# Sequence changes in a minibinder against an Okeania pentapeptide repeat-containing protein

Target, a pentapeptide repeat-containing protein from Okeania: MAKIHTNQKLIPTTTACTTINTNTSKAKTSTIKYDFEVSPYRGELTQKNYYGSFSFNCSELTGNGVELIKIDNFDFRFLGIDYGKTDLLFAEAVFRDGDFLGLTASGADFSFICGFFNLSEASFAYNVNCSFGAANVTFSLRKVTNDNFATVFTPEPNILMKVLV

Starting minibinder: MEEEEEKKEAKIEMLEEVLEALEEVSSARELLEVIKNNPYVILLLPEEKKEEITELIKILRSDPSDEEFEEAASRIRELLEERLEEVESE

Here is the predicted structure of the unmutated complex.
Amino acid sequence: MAKIHTNQKLIPTTTACTTINTNTSKAKTSTIKYDFEVSPYRGELTQKNYYGSFSFNCSELTGNGVELIKIDNFDFRFLGIDYGKTDLLFAEAVFRDGDFLGLTASGADFSFICGFFNLSEASFAYNVNCSFGAANVTFSLRKVTNDNFATVFTPEPNILMKVLV
Amino acid sequence: MEEEEEKKEAKIEMLEEVLEALEEVSSARELLEVIKNNPYVILLLPEEKKEEITELIKILRSDPSDEEFEEAASRIRELLEERLEEVESE
Repeated sequence: MAKIHTNQKLIPTTTACTTINTNTSKAKTSTIKYDFEVSPYRGELTQKNYYGSFSFNCSELTGNGVELIKIDNFDFRFLGIDYGKTDLLFAEAVFRDGDFLGLTASGADFSFICGFFNLSEASFAYNVNCSFGAANVTFSLRKVTNDNFATVFTPEPNILMKVLV
Repeated sequence: MEEEEEKKEAKIEMLEEVLEALEEVSSARELLEVIKNNPYVILLLPEEKKEEITELIKILRSDPSDEEFEEAASRIRELLEERLEEVESE
């Protein structure tokens, strides 16, 4: 039972996830971690940015069509409060034909909206005392310094920059 | 109490603005653009409906058939209209 619970519902077909599985005979960590930056452009919070991270298991991604993958972790400090996954009504990483489109997630007073066709469309909406606002969201693959995945996440800088823009 | 009336009016204005924009929508891409320009529309809905509208958005961005588009668009409009009535009754 050491193999355990790779209780995987996803087939790994994204470029980053596929590379991880191809380079590792056992997907000890099919976990992908993203850092994100929330940059308000509308509403009362436009003076500063907010930061967080999340992770998910990518082993069941197929690379075909729109896929939503439940996240494993969520850490977001917003307006002085630390939010975790249990503070969200739902939270999924979204892919279209193997391309990451961002996070779709909702708490009581904020929502992440994934990109529709590309990652640059990803956004965030918030409510502060019924003052509604909006933000851009950018995502960065976190460099993993353990034994499996750091350089695999950015196989071509030019491609990654196009996705992130 | 003036604060509560201002909050109610803000919700009404936002809902009406989105519903008005939806009147001119004829494709999934146009509907998605309305949502992109009004991302807080999800926060305007009750908690139990936020997951539903997210699923409708998934349909819209998955190259829907004309029938799938019409069903999703109609349901999104219905959700927002029901919400507007709820807010007006508060």

All structures and outcomes described here were computed, and none was measured experimentally.

## 1. p.Tyr40Asn

Binder Tyr40, in helix 3, lay against target Phe132. Its replacement by asparagine was predicted to be deleterious. Asn40 still touched Phe132 and added a hydrogen bond to the backbone of target Gly133, which probably did not compensate for the lost aromatic surface.

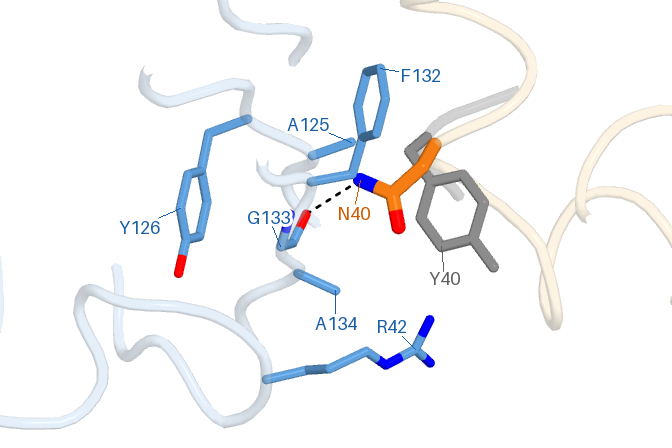
Binder p.Tyr40Asn near target Phe132 and Gly133, with the old side chain gray, the new one orange and target residues blue. In every panel, a dashed line is a polar contact in that particular model; the description keeps to bonds found in a majority of the models.

## 2. p.Leu43Tyr

Binder Leu43, also in helix 3, contacted target Asp109, Phe110, Ser111, Ala125, Tyr126 and Phe132. With tyrosine here, the design was far inferior by the score. The binder could not be placed reliably, suggesting that this enclosed site fitted leucine closely and could not accommodate a long, rigid ring.

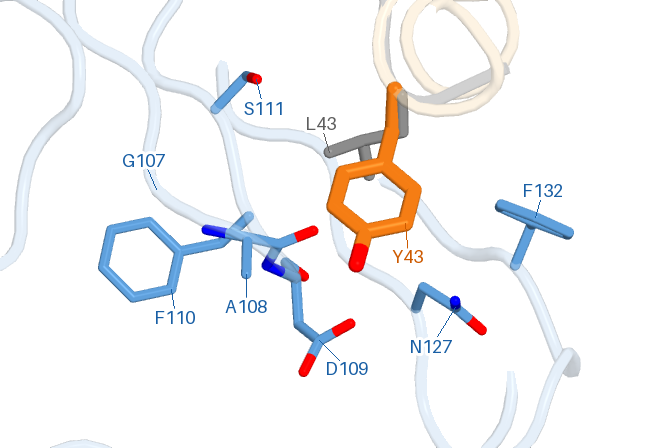
Binder p.Leu43Tyr, overlaid on the earlier pose, among target Asp109, Phe110, Ser111 and Phe132.

## 3. p.Lys58Arg

In helix 4, binder Lys58 rested on target Val66 and Leu68. Arginine proved superior by the score, and this design became the current lead. Arg58 retained only the Leu68 contact. Elsewhere, binder Lys50 gained a hydrogen bond to the backbone of target Ala108, and binder Arg61 lost target Phe117. Arginine preserved the positive charge, and the new bond may have helped, but the local contacts did not explain the gain.

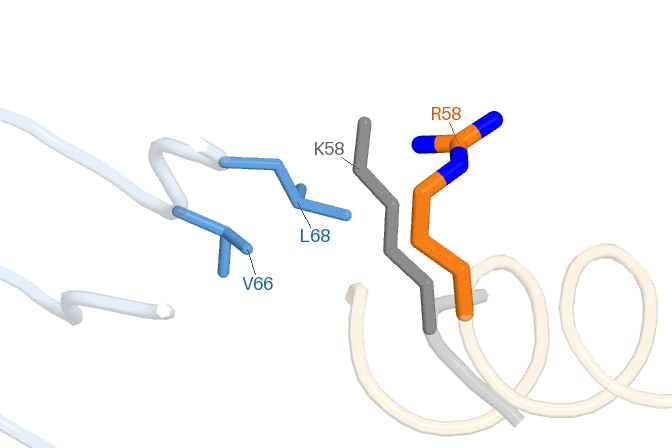
Binder p.Lys58Arg beside target Val66 and Leu68.

## 4. p.Arg29Gln and p.Pro39Val

Binder Arg29, in helix 2, touched target Phe117, while binder Pro39, in helix 3, lightly brushed target Tyr41, Ile113, Ser123, Ala125 and Ala134. Together, these changes were predicted to be strongly deleterious, and no dependable binding arrangement emerged. Proline restricts the backbone and may have shaped the start of helix 3, although the loss of Arg29 could equally have mattered.

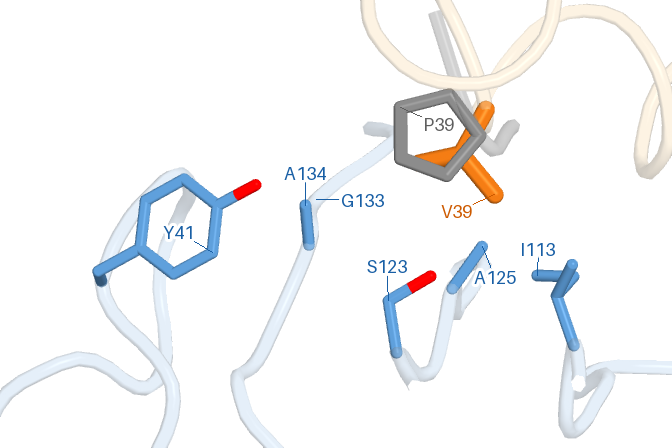
Binder p.Pro39Val, overlaid on the earlier pose, near target Ile113, Ala125 and Ala134.

## 5. p.Lys7Val and p.Pro39Lys

This design altered binder Lys7, which met target Asn129 and Cys130 from helix 1, and Pro39, at the fringe of target Ala125 and Ala134. It was far inferior to the current lead by the score, and its position on the target was uncertain. A long, charged lysine may have fitted poorly in place of compact proline, but its effect could not be separated from that of Val7.

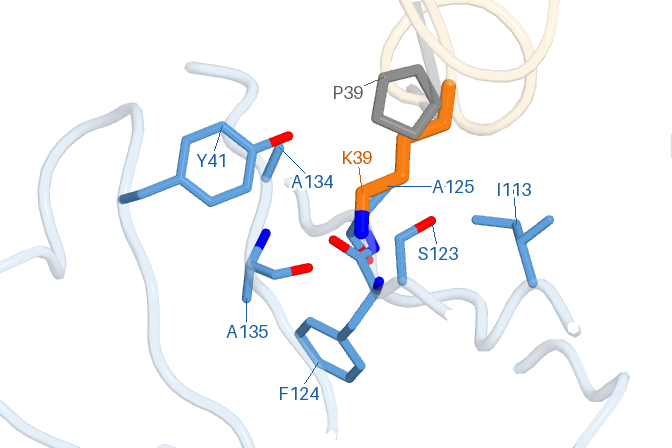
Binder p.Pro39Lys, overlaid on the earlier pose, near target Tyr41, Ile113, Ala125 and Ala134.

## 6. p.Tyr40Asn

Binder Tyr40, the neighbor of target Phe132, was again changed to asparagine, now alongside Arg58. The predicted effect was strongly deleterious. Asn40 kept the Phe132 contact and hydrogen-bonded to the backbones of target Tyr126 and Gly133, while binder Lys50 lost its bond to target Ala108. Added polar bonds again seemed a poor substitute for a ring against Phe132.

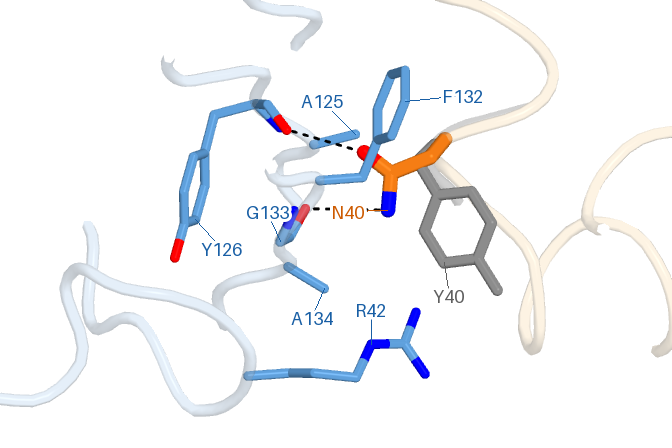
Binder p.Tyr40Asn with target Tyr126, Phe132 and Gly133.

## 7. p.Lys36Leu and p.Glu51Lys

Binder Lys36, in helix 2, formed a salt bridge with target Glu121, and binder Glu51, in helix 4, lay on target Phe90. The doubly changed design was inferior by the score. Leu36 touched target Phe116 and Glu121 but could not pair with the charge, and Lys51 only grazed Phe90. Either the missing salt bridge or the looser Phe90 contact could have been responsible.

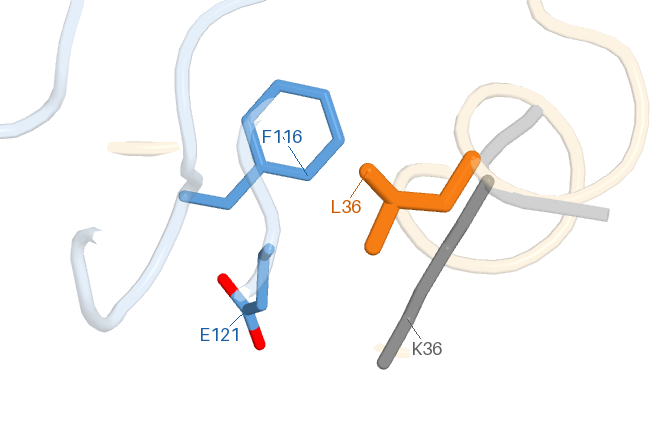
Binder p.Lys36Leu beside target Phe116 and Glu121.

## 8. p.Leu32Phe and p.Lys36Ile

Both changes fell in helix 2, where binder Leu32 covered target Phe116 and Phe117 and binder Lys36 paired with target Glu121. The combination was predicted to be deleterious. Phe32 contacted target Gly115 and Phe116 but no longer Phe117, and binder Ile35 lost Phe116. Ile36 scarcely reached Glu121, which paired with binder Arg29 instead. The larger ring may have disturbed the hydrophobic fit, though removal of Lys36 could also have contributed.

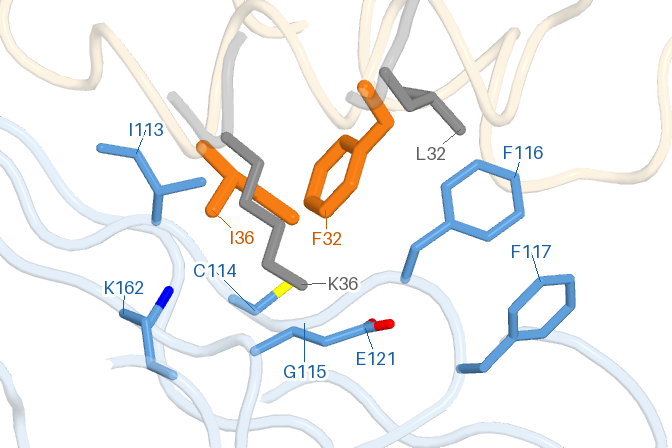
Binder p.Leu32Phe and p.Lys36Ile facing target Gly115, Phe116, Phe117 and Glu121.

## 9. p.Lys7Glu and p.Tyr40Leu

The charge of binder Lys7, next to target Asn129 and Cys130, was reversed, and binder Tyr40, next to target Phe132, became leucine. By the score, the result was far inferior, and the complex could not be modelled with confidence. This was consistent with a preference for an aromatic residue at position 40, although the charge reversal offered another explanation.

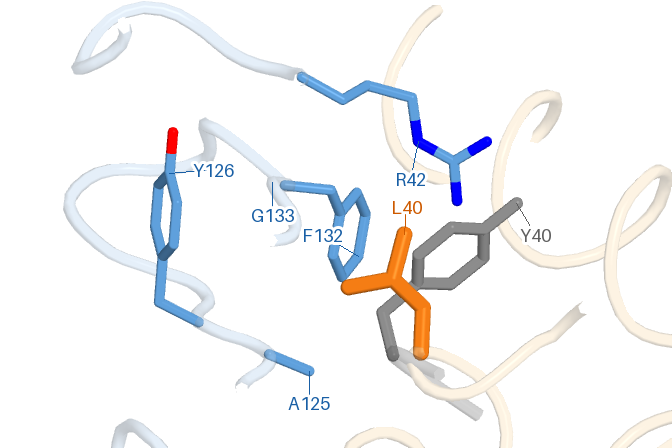
Binder p.Tyr40Leu, with target Arg42, Tyr126 and Phe132.

## 10. p.Glu47Lys

Binder Glu47, in helix 4, leaned against target Leu89. Lysine at this position was predicted to be strongly deleterious. The Leu89 contact persisted and binder Arg58 gained target Val66, but binder Lys50 lost its hydrogen bond to target Ala108. A positive charge one helical turn from Lys50 might have displaced that side chain, though the contacts hardly accounted for so large an effect.

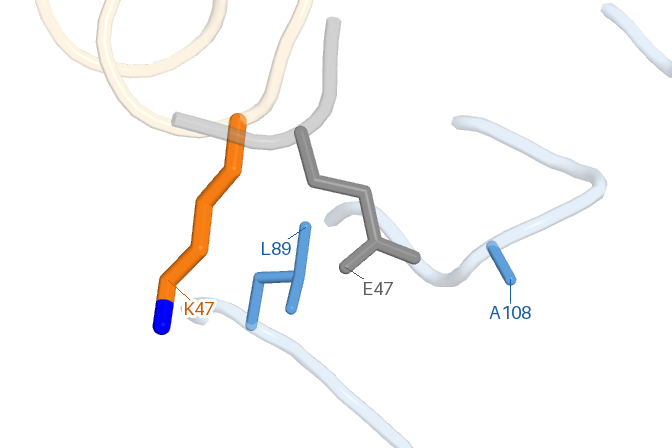
Binder p.Glu47Lys near target Leu89 and Ala108.

## 11. p.Leu32Val and p.Leu43Phe

Two binder leucines were replaced: Leu32, against target Phe116 and Phe117, and Leu43, amid target Asp109, Phe110, Ala125, Tyr126 and Phe132. This design was far inferior by the score and yielded no trustworthy placement. Phenylalanine probably crowded the site at position 43, as tyrosine had appeared to, but the shorter Val32 may have added to the loss.

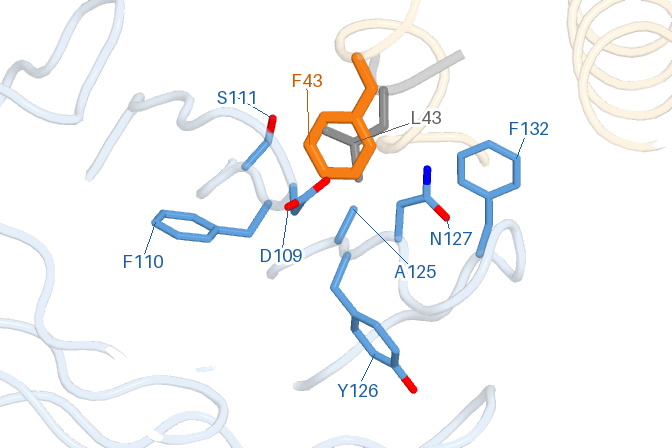
Binder p.Leu43Phe among target Asp109, Phe110, Ala125, Tyr126 and Phe132.

## 12. p.Met14Phe

Binder Met14 reached target Phe132 from helix 1. The change to phenylalanine was predicted to be strongly deleterious. Phe14 still touched Phe132, and binder Lys11 now did too, so lost contacts were not the explanation. Flexible methionine may have fitted a space shared with binder Tyr40, Leu43 and Leu44 better than a rigid ring could.

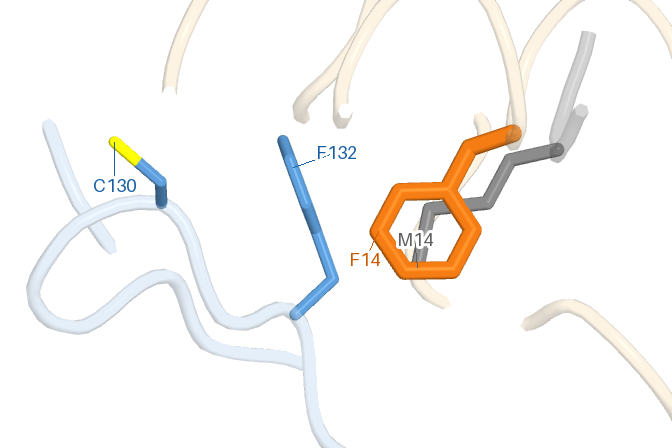
Binder p.Met14Phe beside target Cys130 and Phe132.

## 13. p.Met14Phe and p.Leu43Val

Binder Met14 and Leu43 both contacted target Phe132, with Leu43 also meeting target Asp109, Phe110, Ala125 and Tyr126. Changing both gave a design far inferior by the score. The binder shifted, Phe14 made no consistent target contact, and Val43 retained only Phe110, Ala125 and Tyr126. Valine probably underfilled the site, but Phe14 had been strongly deleterious alone, so valine's share was unclear.

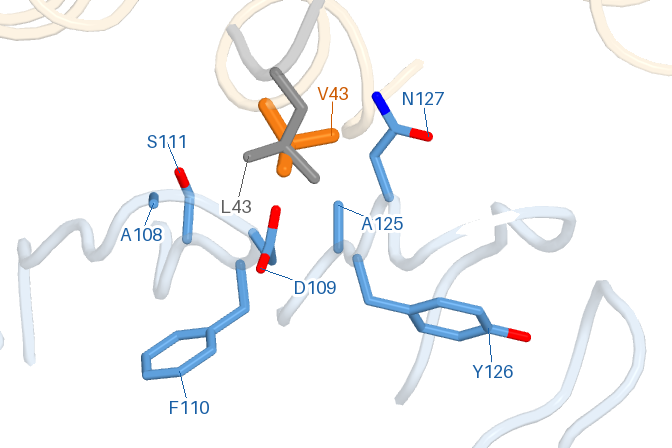
Binder p.Leu43Val near target Asp109, Phe110, Ala125 and Tyr126.

## 14. p.Ile42Val and p.Arg61Lys

Binder Ile42, in helix 3, had marginal contact with target Ser111 and Ile113. Binder Arg61, at the end of helix 4, lay against target Phe116 and made a backbone hydrogen bond with target Arg96. Although both changes were conservative, the prediction for the pair was strongly deleterious. No reliable complex was obtained, leaving no contacts from which to infer a cause.

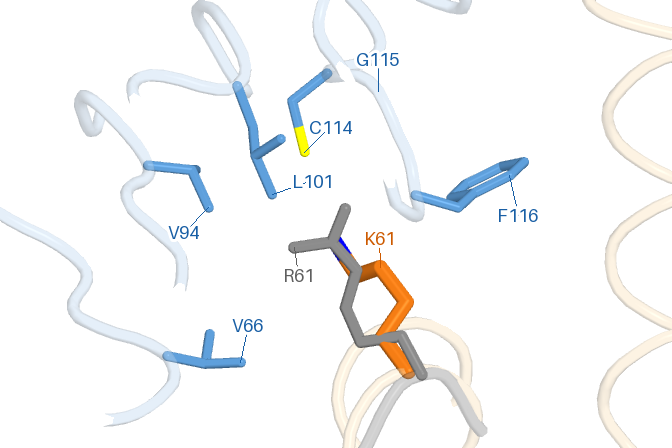
Binder p.Arg61Lys, overlaid on the earlier pose, near target Val66, Val94, Cys114 and Phe116.

## 15. p.Arg61Met and p.Ser62Asp

Binder Arg61, which contacted target Phe116 and Arg96, was changed together with Ser62, a loop residue that skimmed target Val66. The design was far superior by the score and became the current lead, carrying both changes forward.

Met61 kept the Phe116 contact and the backbone bond with Arg96, and added target Val66 and Cys114. Binder Asp62 and Arg58 also settled against Val66, while binder Lys50 exchanged its bonds to target Gly107 and Ala108 for contact with target Phe90. Uncharged methionine plausibly suited this hydrophobic patch better than arginine or lysine, and aspartate may have complemented the positive charge nearby. Neither change was tested alone.

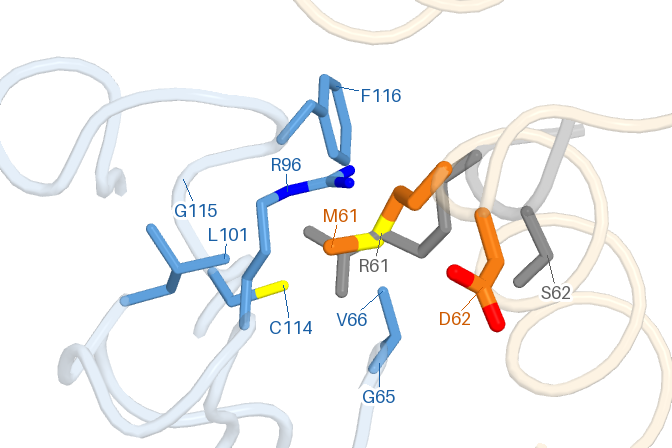
Binder p.Arg61Met and p.Ser62Asp with target Val66, Arg96, Cys114 and Phe116.

## 16. p.Leu43Lys

Lysine replaced binder Leu43, which was surrounded by target Asp109, Phe110, Ser111, Ala125, Tyr126 and Phe132. A strongly deleterious effect was predicted. Lys43 hydrogen-bonded to the backbones of target Gly107 and Ala108 but kept only Asp109 and Phe110 of the original partners. Its charged tip apparently turned toward polar groups and left the hydrophobic site partly empty.

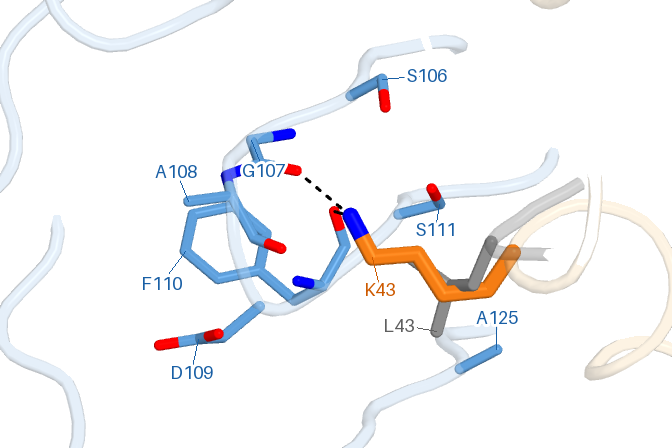
Binder p.Leu43Lys near target Gly107, Ala108, Asp109 and Phe110.

## 17. p.Leu32Val and p.Lys50Met

In the current lead, binder Leu32 touched target Phe116 and Phe117, and binder Lys50, in helix 4, touched target Phe90. The design with both changes was far inferior by the score. Each new residue kept those partners, but binder Lys36, Leu43 and Glu51 lost contact with target Phe116, Asp109 and Phe90, respectively. The smaller valine or the loss of lysine's amino group may have loosened the fit.

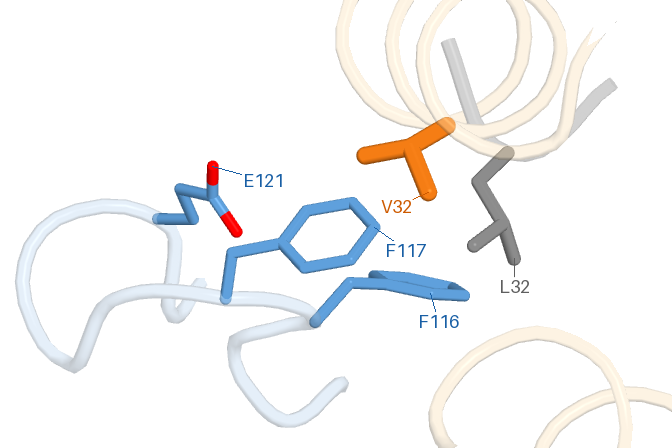
Binder p.Leu32Val beside target Phe116 and Phe117.

## 18. p.Ile53Leu and p.Met61Tyr

Binder Ile53, in helix 4, had no persistent target contact, whereas binder Met61 met target Val66, Cys114 and Phe116 and made the backbone bond with target Arg96. These changes were predicted to be beneficial, and both were retained.

Tyr61 preserved all of methionine's contacts and extended to target Val94 and Phe117. Binder Lys50 left target Phe90 and regained its bonds to target Gly107 and Ala108, while binder Leu43 lost target Ser111 and Arg58 lost Val66. The broad ring probably covered the hydrophobic patch more fully. Leu53 stayed clear of the target, although an indirect contribution could not be excluded.

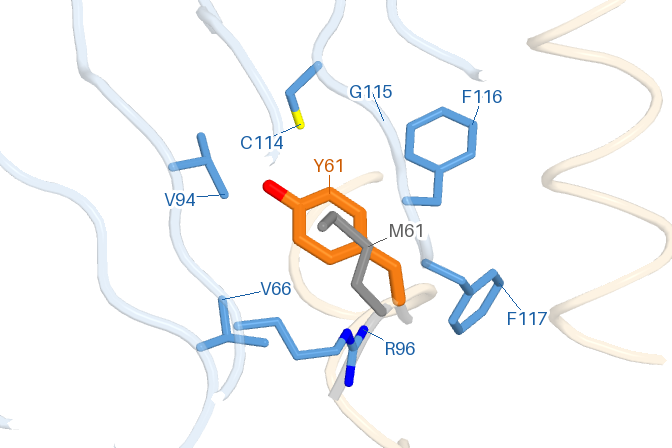
Binder p.Met61Tyr among target Val66, Val94, Arg96, Cys114, Phe116 and Phe117.

## Final design and preferences of the target

Design 18 was the best overall. It carried p.Ile53Leu, p.Lys58Arg, p.Arg61Tyr and p.Ser62Asp, had a confidently predicted interface, and was far superior to the starting binder by the score.

Final minibinder: MEEEEEKKEAKIEMLEEVLEALEEVSSARELLEVIKNNPYVILLLPEEKKEELTELIRILYDDPSDEEFEEAASRIRELLEERLEEVESE

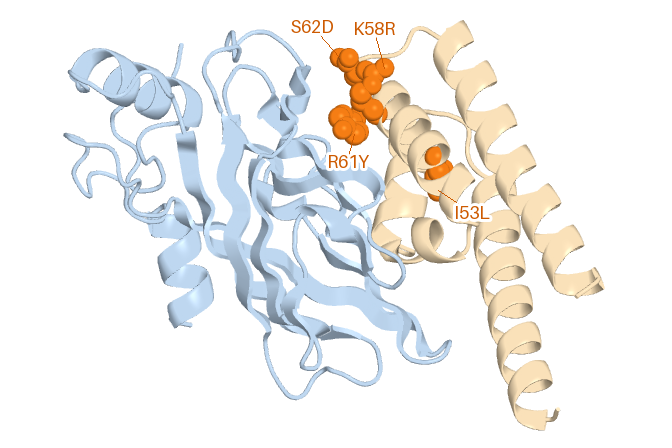
The final complex, with the target pale blue, the binder pale orange and side chains that differ from the start as orange spheres.

The predictions favored close coverage of two hydrophobic regions. Around target Phe116 and Phe117, binder Leu32, Ile35 and Ile57 supplied aliphatic side chains, and position 61 fared best with a large, uncharged residue reaching toward target Val66, Val94 and Cys114. Tyrosine led there, although it was only tested together with Leu53 and Asp62. Around target Phe132, the favored binder residues were leucine at 43, aromatic tyrosine at 40 and flexible methionine at 14, with Leu44 alongside.

At the margins, the predictions favored binder Arg58 over lysine against target Leu68, and Glu47 over lysine against target Leu89. They also supported keeping binder Pro39, Lys36 for its salt bridge with target Glu121, and Lys50 near the target backbone at Gly107 and Ala108, although these three were only changed in combinations.

The clearest changes to avoid were tyrosine or lysine at binder position 43, phenylalanine at 14, asparagine at 40 and lysine at 47. Designs with a larger or smaller residue at 32 also fared poorly, always with a second change present. At positions 40 and 43, the predictions favored a well-fitted hydrophobic surface over additional hydrogen bonds.